# Reading a Designed Interface, Swap by Swap: YaaA from *Lactococcus*

The target is YaaA, an S4 domain-containing protein from *Lactococcus*.

Target sequence: MQNYILFEEYITLGKLLKELGLIATGGQAKAFLAAHEGDVFYNHTPETRRGKKCWEGDLLEIPSLDVAVTFCLASKEEMAEHVAQKEEKMRVAALVKKMNEENKASKPAKKVAPRFPGRR

Starting design, the first parent sequence: SKALRLFARYLADAMRRLARRLERFLRLYREAAEEGSEEAMREAVEEFRDFLREEAKAFKENYRRMLKEYAEEKRAKRSGKGGGHHHHQ

Modelled complex:
């Protein structure tokens, strides 16, 4: 059993599947749920809808994939960490965009991995 | 009985879900009324109604599962105990 931290009042099942890494894009949610029909349970009830809202205190299970998730509202501390991580992702995304613009003009060598130490 | 205990836990969890969603519904309805937003009031009602429909479906399925598991537990006890020890009238 793992706790999924909600930073809004709910998350849709399709978005949750993406956040758990079970699908790469939101568009894949319908195919995933169809392929796993009869193996996805929300509050002990079969669920097949990618738009299903997952609320605090509820339970999502996918037994064949050993997935069991309960939903918890973010604490003040967890919300602060979430905001900081979101800002970092935006900074990284802006860097990648800048690098892609440079790649159009030239093909620079790939950056060395040590720029992202394990602390983060 | 394990089946009965699991169903009792399901019921307790269902009541907790109902309490959380009723509270959300009442908050959204009040906020919509303060805004004068008929659309927001309608959305709040539809959300709570959809929740109630989902809970009714879940109850039926979990009740049926409890009955099935309870019957299986009785069958397993008969097999494990020679099929008759606890059926004296």
């Amino acid at each position: 059993m793992q706790n999924y931290i909600l930073f809004e009042e709910y998350i849709t099942l399709g978005k949750l599947l993406k956040e758990l890494g079970l699908i790469a894009t939101g568009g894949q949610a319908k195919a995933f749920l169809a392929a796993h029909e009869g193996d996805v349970f929300y509050n002990h009830t079969p669920e097949t809808r990618r738009g299903k809202k997952c609320w605090e205190g509820d339970l999502l299970e996918i037994p064949s994939l050993d997935v069991a998730v309960t939903f918890c509202l973010a604490s003040k501390e967890e919300m602060a960490e979430h905001v900081a991580q979101k800002e970092e992702k935006m900074r990284v995304a802006a860097l990648v965009k800048k690098m892609n613009e440079e790649n159009k003009a030239s093909k620079p060598a790939k950056k060395v991995a040590p720029r992202f130490p394990g602390r983060r | 009985s394990k089946a009965l205990r699991l169903f009792a836990r399901y019921l307790a969890d269902a009541m907790r879900r109902l309490a959380r969603r009723l509270e959300r519904f009442l908050r959204l309805y009040r906020e919509a009324a303060e805004e004068g937003s008929e659309e927001a009031m309608r959305e709040a009602v539809e959300e709570f109604r959809d929740f109630l429909r989902e809970e009714a479906k879940a109850f039926k399925e979990n009740y049926r599962r409890m009955l099935k598991e309870y019957a299986e537990e009785k069958r397993a006890k008969r097999s494990g105990k020679g099929g008759g020890h606890h059926h004296h009238q």

Everything below, structures and outcomes alike, was computed by a structure prediction model, and none of it has been tested at the bench.

## Charged positions along the two helices

The first variant carried the swap E54Q, in the binder's second helix. It is computed to be unfavorable, so the parent sequence stayed as it was. Glutamine is close to glutamate in size but has no negative charge, so the lost charge may have mattered. Neither the parent sequence nor the variant was placed reliably on the target, however, so contacts cannot be used to test that idea.

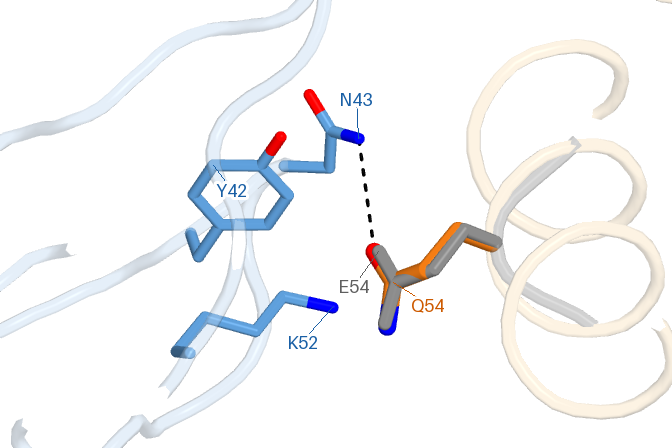
Close-up of E54Q, with the old side chain in gray, the new one in orange and target residues Tyr42, Asn43 and Lys52 in blue; the old binder is laid onto the new pose. Each close-up shows one of several predicted models, with close polar atoms joined by dashes; a bond that most other predictions lack is treated as absent in the text.

The next variant took the same position further with E54R, replacing a negative side chain with a positive one. This swap, too, is computed to be unfavorable, and the parent sequence was kept. Both replacements removed the negative charge, which fits a preference for glutamate here. Again, there was no trustworthy placement from which to name a partner on the target.

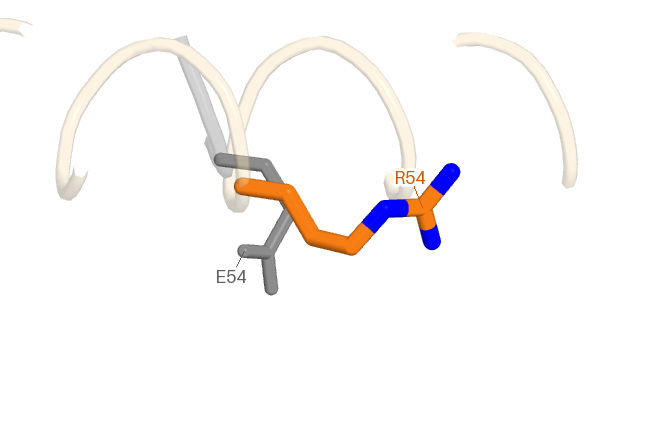
Close-up of E54R, with the old binder laid onto the new pose; no target residue is close enough to be drawn.

In the first helix, R21N exchanged a long, positively charged side chain for a short, neutral one. The model's verdict is unfavorable, and Arg21 was retained. Loss of reach or of charge could be responsible, but the uncertain poses cannot separate the two.

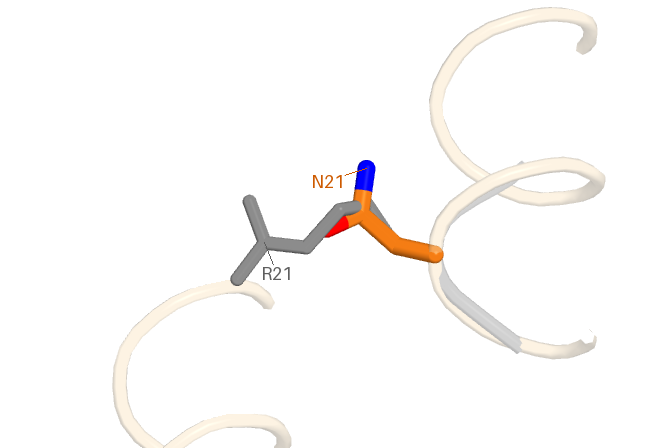
Close-up of R21N, with the old binder laid onto the new pose; no target residue is close enough to be drawn.

R65N made the same kind of exchange near the far end of the second helix. It is computed to be unfavorable as well, leaving the parent sequence unchanged. Asparagine is shorter than arginine and carries no charge, and either difference might have counted. The placement was too uncertain to show what Arg65 was doing.

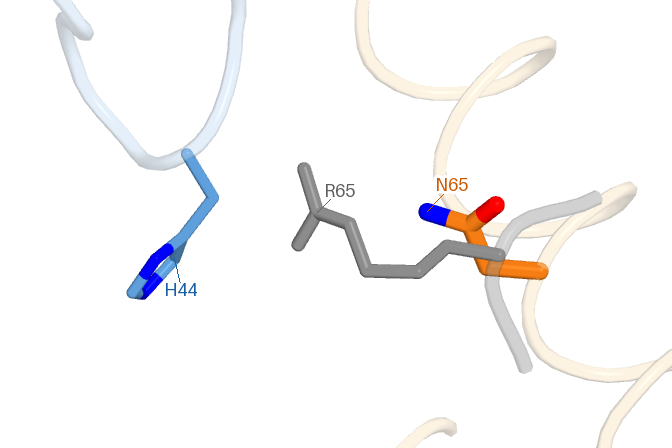
Close-up of R65N, with target residue His44 drawn.

R27A, back in the first helix, trimmed an arginine to a small methyl group. It is computed to be neutral, about level with the parent sequence, and was not carried forward. Ala27 held no lasting contact with the target. The arginine's own role could not be read, but the even result suggests that little depended on it.

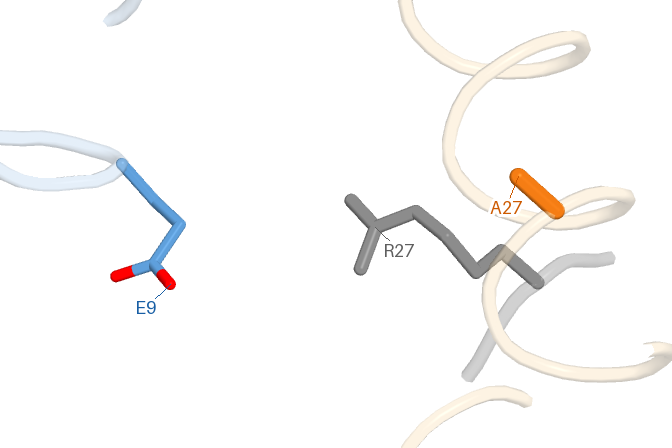
Close-up of R27A, with target residue Glu9 drawn.

R20T put a short, uncharged side chain in place of another first-helix arginine. This one is computed to be unfavorable, and Arg20 stayed. Threonine cannot supply arginine's positive charge, a plausible reason for the difference, although no reliable contacts were available to support it.

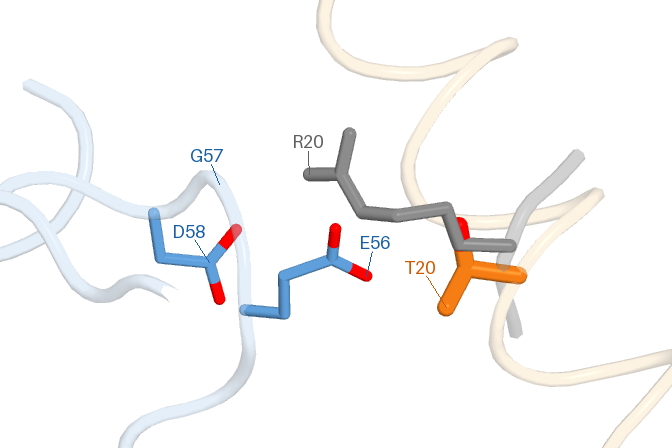
Close-up of R20T, with target residues Glu56, Gly57 and Asp58 drawn.

## Position 57 on the second helix

K57R exchanged one positively charged side chain for another. The swap is computed to be strongly favorable, and it was carried forward into a new parent sequence.

With arginine in place, contacts at this position could be read. The side chain of Arg57 hydrogen-bonded to the backbone of the target's Pro46 and formed a salt bridge with the target's Glu47. It also sat near the target's Arg49, a like charge that would be expected to cost something. Since lysine is positive too, charge alone does not explain the gain. Arginine's larger head group, which can form several hydrogen bonds at once, may suit this spot better.

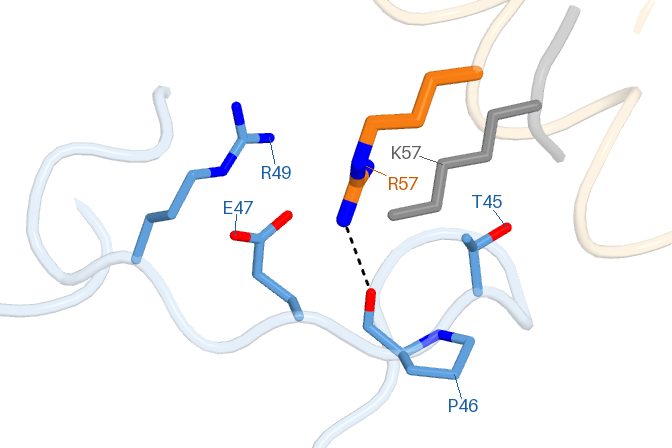
Close-up of K57R, with target residues Thr45, Pro46, Glu47 and Arg49 drawn.

## Position 10 on the first helix

Y10F removed a single hydroxyl group and kept the aromatic ring. It is computed to be favorable, and Phe10 joined Arg57 in the parent sequence.

Tyr10 had only grazed the target's Asn43, whereas Phe10 rested against the target's His44. The less polar ring may be more at ease against that surface. The change was not all gain: elsewhere, the binder's Arg20 lost a salt bridge with the target's Glu56.

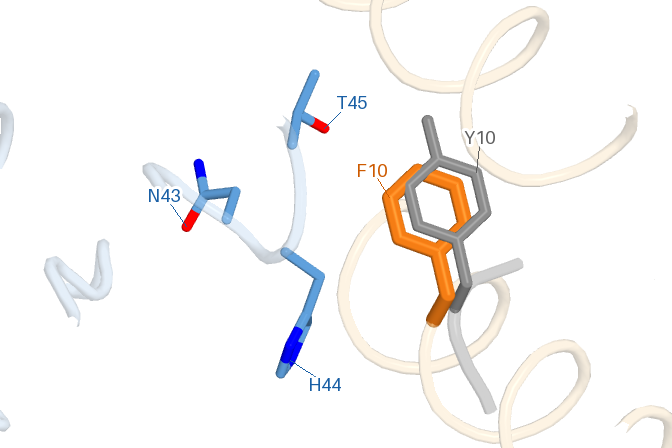
Close-up of Y10F, with target residues Asn43, His44 and Thr45 drawn.

## Return to positions 54 and 57

E54R was tried again, now in the improved parent sequence. It is computed to be strongly unfavorable, and Glu54 was kept. This time the parent's contacts could be read: Glu54 made salt bridges with the target's Arg49 and Lys52, despite lying near the like-charged Glu47 of the target. Arginine would bring a positive charge toward two positive partners, which probably explains the loss. The variant had no reliable placement of its own.

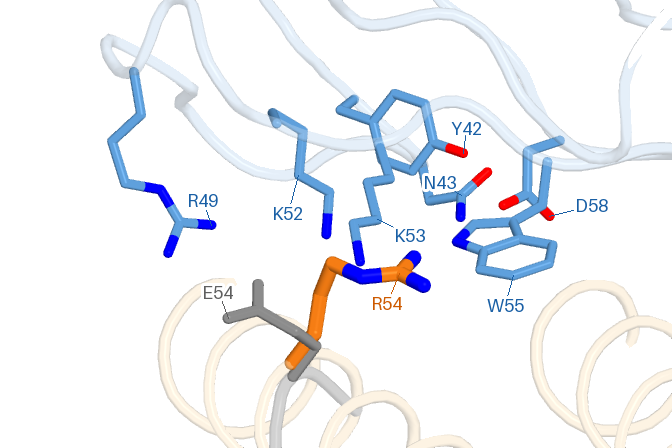
Close-up of E54R in the improved parent, laid onto the earlier design's pose, with target residues including Arg49, Lys52 and Trp55 drawn.

R57D then reversed the charge at position 57. The result is computed to be strongly unfavorable, so Arg57 remained. The parent's salt bridge with the target's Glu47 disappeared, and Asp57 found no lasting contact in its place. A negative side chain would be expected to repel Glu47, and aspartate is also much shorter than arginine.

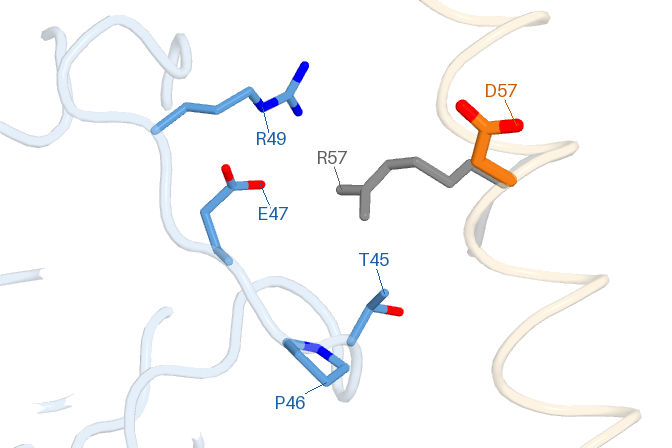
Close-up of R57D, with target residues Thr45, Pro46, Glu47 and Arg49 drawn.

## The surface around the target's Glu9 and Trp55

Both proteins have a glutamate numbered 47; the next two swaps concern the binder's. The first, E47N, is computed to be strongly unfavorable and was set aside. In the parent sequence, the binder's Glu47 lay against the target's Trp55. Asn47 kept that contact and added a hydrogen bond to the target's Glu9.

Elsewhere, Arg20 regained its salt bridge with the target's Glu56, and Arg57 settled against the target's Arg49. Against those gains, Arg24 no longer touched Trp55 and Ala58 no longer touched Thr45. The lost packing may have outweighed the new polar contacts, but the contacts do not fully account for so large a drop.

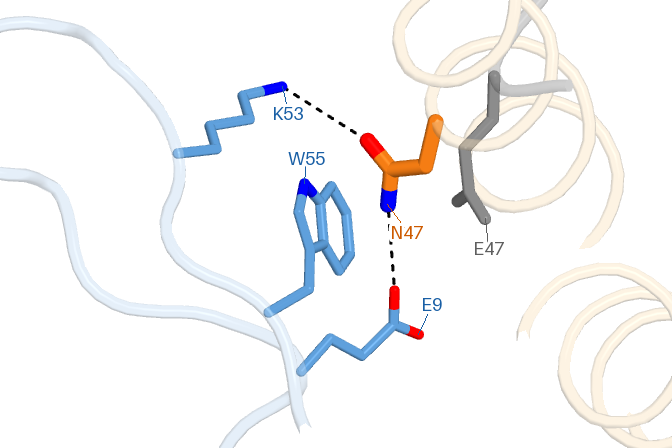
Close-up of E47N, with target residues Glu9, Lys53 and Trp55 drawn.

E47R placed a positive side chain at the same binder position. It too is computed to be strongly unfavorable, and the parent sequence was unchanged. Arg47 formed a salt bridge with the target's Glu9 but gave up the contact with Trp55, and the binder's Arg24 also lost its hold on that tryptophan. As with asparagine, a new polar partner did not make up for weaker packing around Trp55.

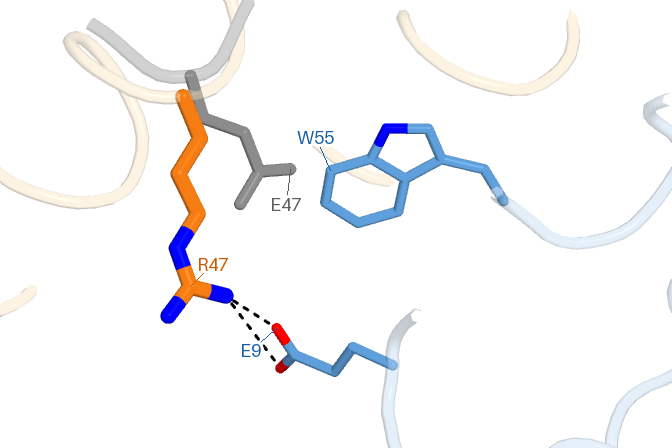
Close-up of E47R, with target residues Glu9 and Trp55 drawn.

R24H changed the neighboring arginine on the first helix. This swap is computed to be strongly unfavorable, and Arg24 stayed. His24 rested against the same two target residues, Glu9 and Trp55, so the list of contacts does not explain the loss. Histidine is smaller and often uncharged, which could make it a weaker partner for Glu9.

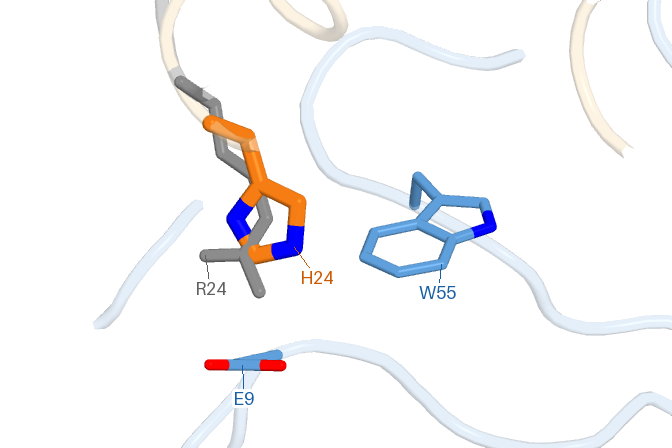
Close-up of R24H, with target residues Glu9 and Trp55 drawn.

## Position 15 on the first helix

M15P introduced proline within a helix, where it is usually poorly tolerated. The swap is computed to be favorable, and Pro15 was carried forward alongside Arg57 and Phe10.

Neither Met15 nor Pro15 held a lasting contact with the target, so any benefit must be indirect. Leu6 now lay against the target's Phe41, Arg9 against His44, and the side chain of Arg16 hydrogen-bonded to the backbone of Gly57. In exchange, Arg65 lost a hydrogen bond to the backbone of His44. Proline may have shifted how the first helix presents its side chains, but the contacts alone cannot establish this.

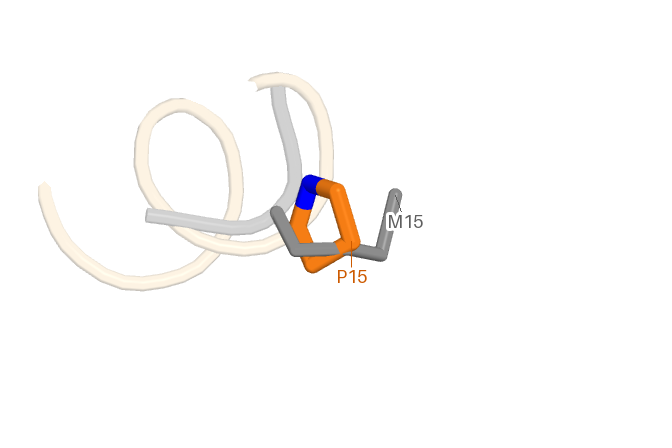
Close-up of M15P; no target residue is close enough to be drawn.

## Return to positions 24 and 10

R24L replaced arginine's charge with a purely greasy side chain. It is computed to be unfavorable, and Arg24 was retained. Leu24 still touched the target's Trp55 but let go of Glu9, as expected for a side chain with no charge or polar group.

Other parts of the interface shifted as well. Arg16 gained contact with Gly57 and a salt bridge with the target's Asp58, and the binder's Glu47 paired with the target's Lys53, while Leu6 lost Phe41. The new salt bridges were evidently not enough.

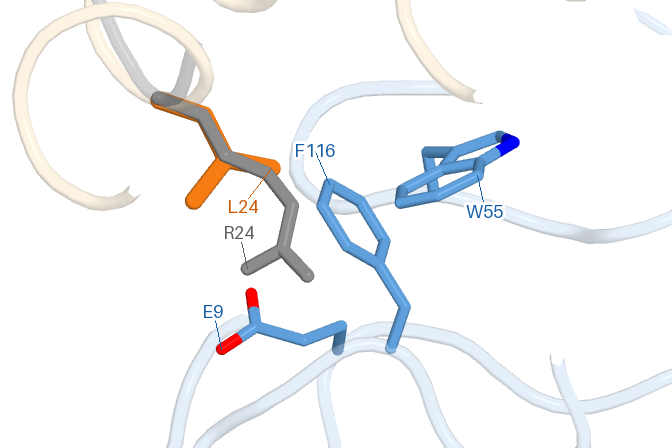
Close-up of R24L, with the old binder laid onto the new pose and target residues Glu9, Trp55 and Phe116 drawn.

F10Y restored the hydroxyl group at position 10, now with Pro15 present. It is computed to be strongly unfavorable, and Phe10 remained. Phe10 had lightly touched the target's Asn43, His44 and Thr45; Tyr10 kept only Asn43 and Thr45. Leu6 lost Phe41 and Arg9 lost His44, although Arg65 recovered its hydrogen bond to the His44 backbone. A more polar ring may be a poorer fit here, in line with the earlier Tyr-to-Phe result.

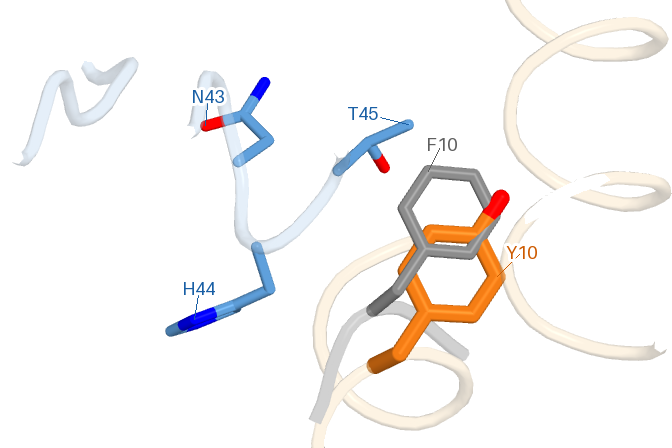
Close-up of F10Y, with target residues Asn43, His44 and Thr45 drawn.

## Position 62 on the second helix

N62Q lengthened a polar side chain while keeping its amide group. The swap is computed to be strongly unfavorable, and Asn62 was kept. Gln62 preserved the hydrogen bond to the target's Thr45 and added one to the backbone of His44. Arg16 also gained a salt bridge with Asp58, and Arg24 one with Glu9, while Leu6 lost Phe41. With more polar contacts gained than packing lost, the contacts do not explain the result; the extra length may simply fit less well.

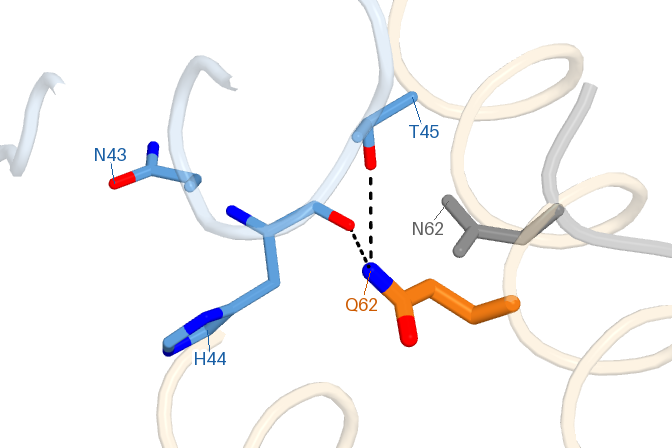
Close-up of N62Q, with target residues Asn43, His44 and Thr45 drawn.

N62Y put a bulky aromatic ring at the same position. It is computed to be strongly unfavorable, and the parent sequence stood. Asn62's hydrogen bond to Thr45 could not be traced in the variant, which had no reliable placement. Tyrosine's much greater size is a likely problem at a spot where even glutamine fared badly.

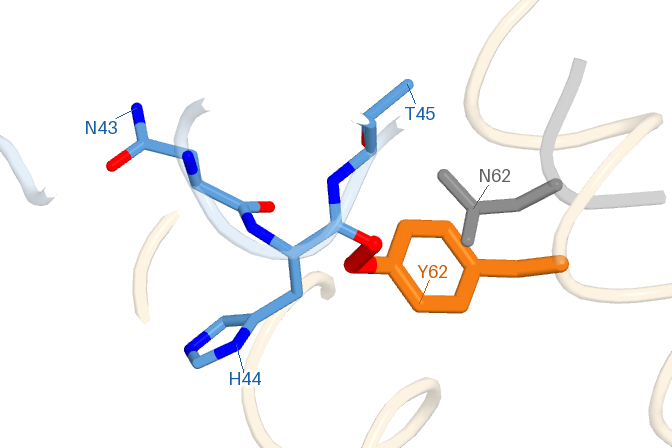
Close-up of N62Y, with target residues Asn43, His44 and Thr45 drawn.

## The complete interface

The best design overall carries K57R, Y10F and M15P, and is computed to be strongly favorable relative to the starting design.

Final design: SKALRLFARFLADAPRRLARRLERFLRLYREAAEEGSEEAMREAVEEFRDFLREEARAFKENYRRMLKEYAEEKRAKRSGKGGGHHHHQ

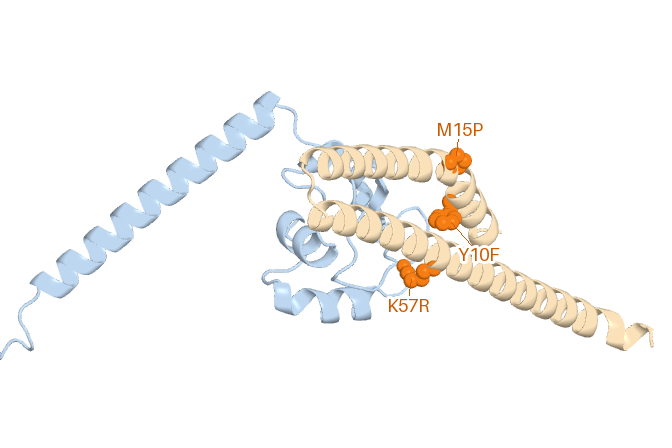
The whole final complex, with the target in pale blue, the binder in pale orange and the side chains that differ from the start shown as orange spheres.

## What this target wants from a binder

The predictions favor a binder that matches the target's charges while packing closely against its loops. On the second helix, position 57 wants arginine to pair with the target's Glu47; aspartate should be avoided, and lysine ranked well below arginine. Position 54 wants glutamate, facing the target's Arg49 and Lys52. Position 62 favors the compact, polar asparagine near Thr45, with no extra length or bulk.

Around the target's Trp55, the binder's Glu47 and Arg24 are best left alone. New polar contacts with Glu9 did not rescue changes at position 47, and neither histidine nor leucine matched arginine at position 24. Arg20, which pairs with the target's Glu56 in the final model, and Arg21, which lies against Trp55, also appear worth keeping, as does Arg65 beside Pro46. The evidence for these three is weaker, because their replacements were tried only before the binder had a reliable placement.

On the first helix, position 10 favors phenylalanine over tyrosine near His44, a preference seen in both directions. Proline at position 15 is favored without touching the target, so its benefit is best treated as specific to this design rather than as a general rule for helices. The broader lesson is that counting new hydrogen bonds and salt bridges is not enough: several swaps gained them and were still predicted to be worse.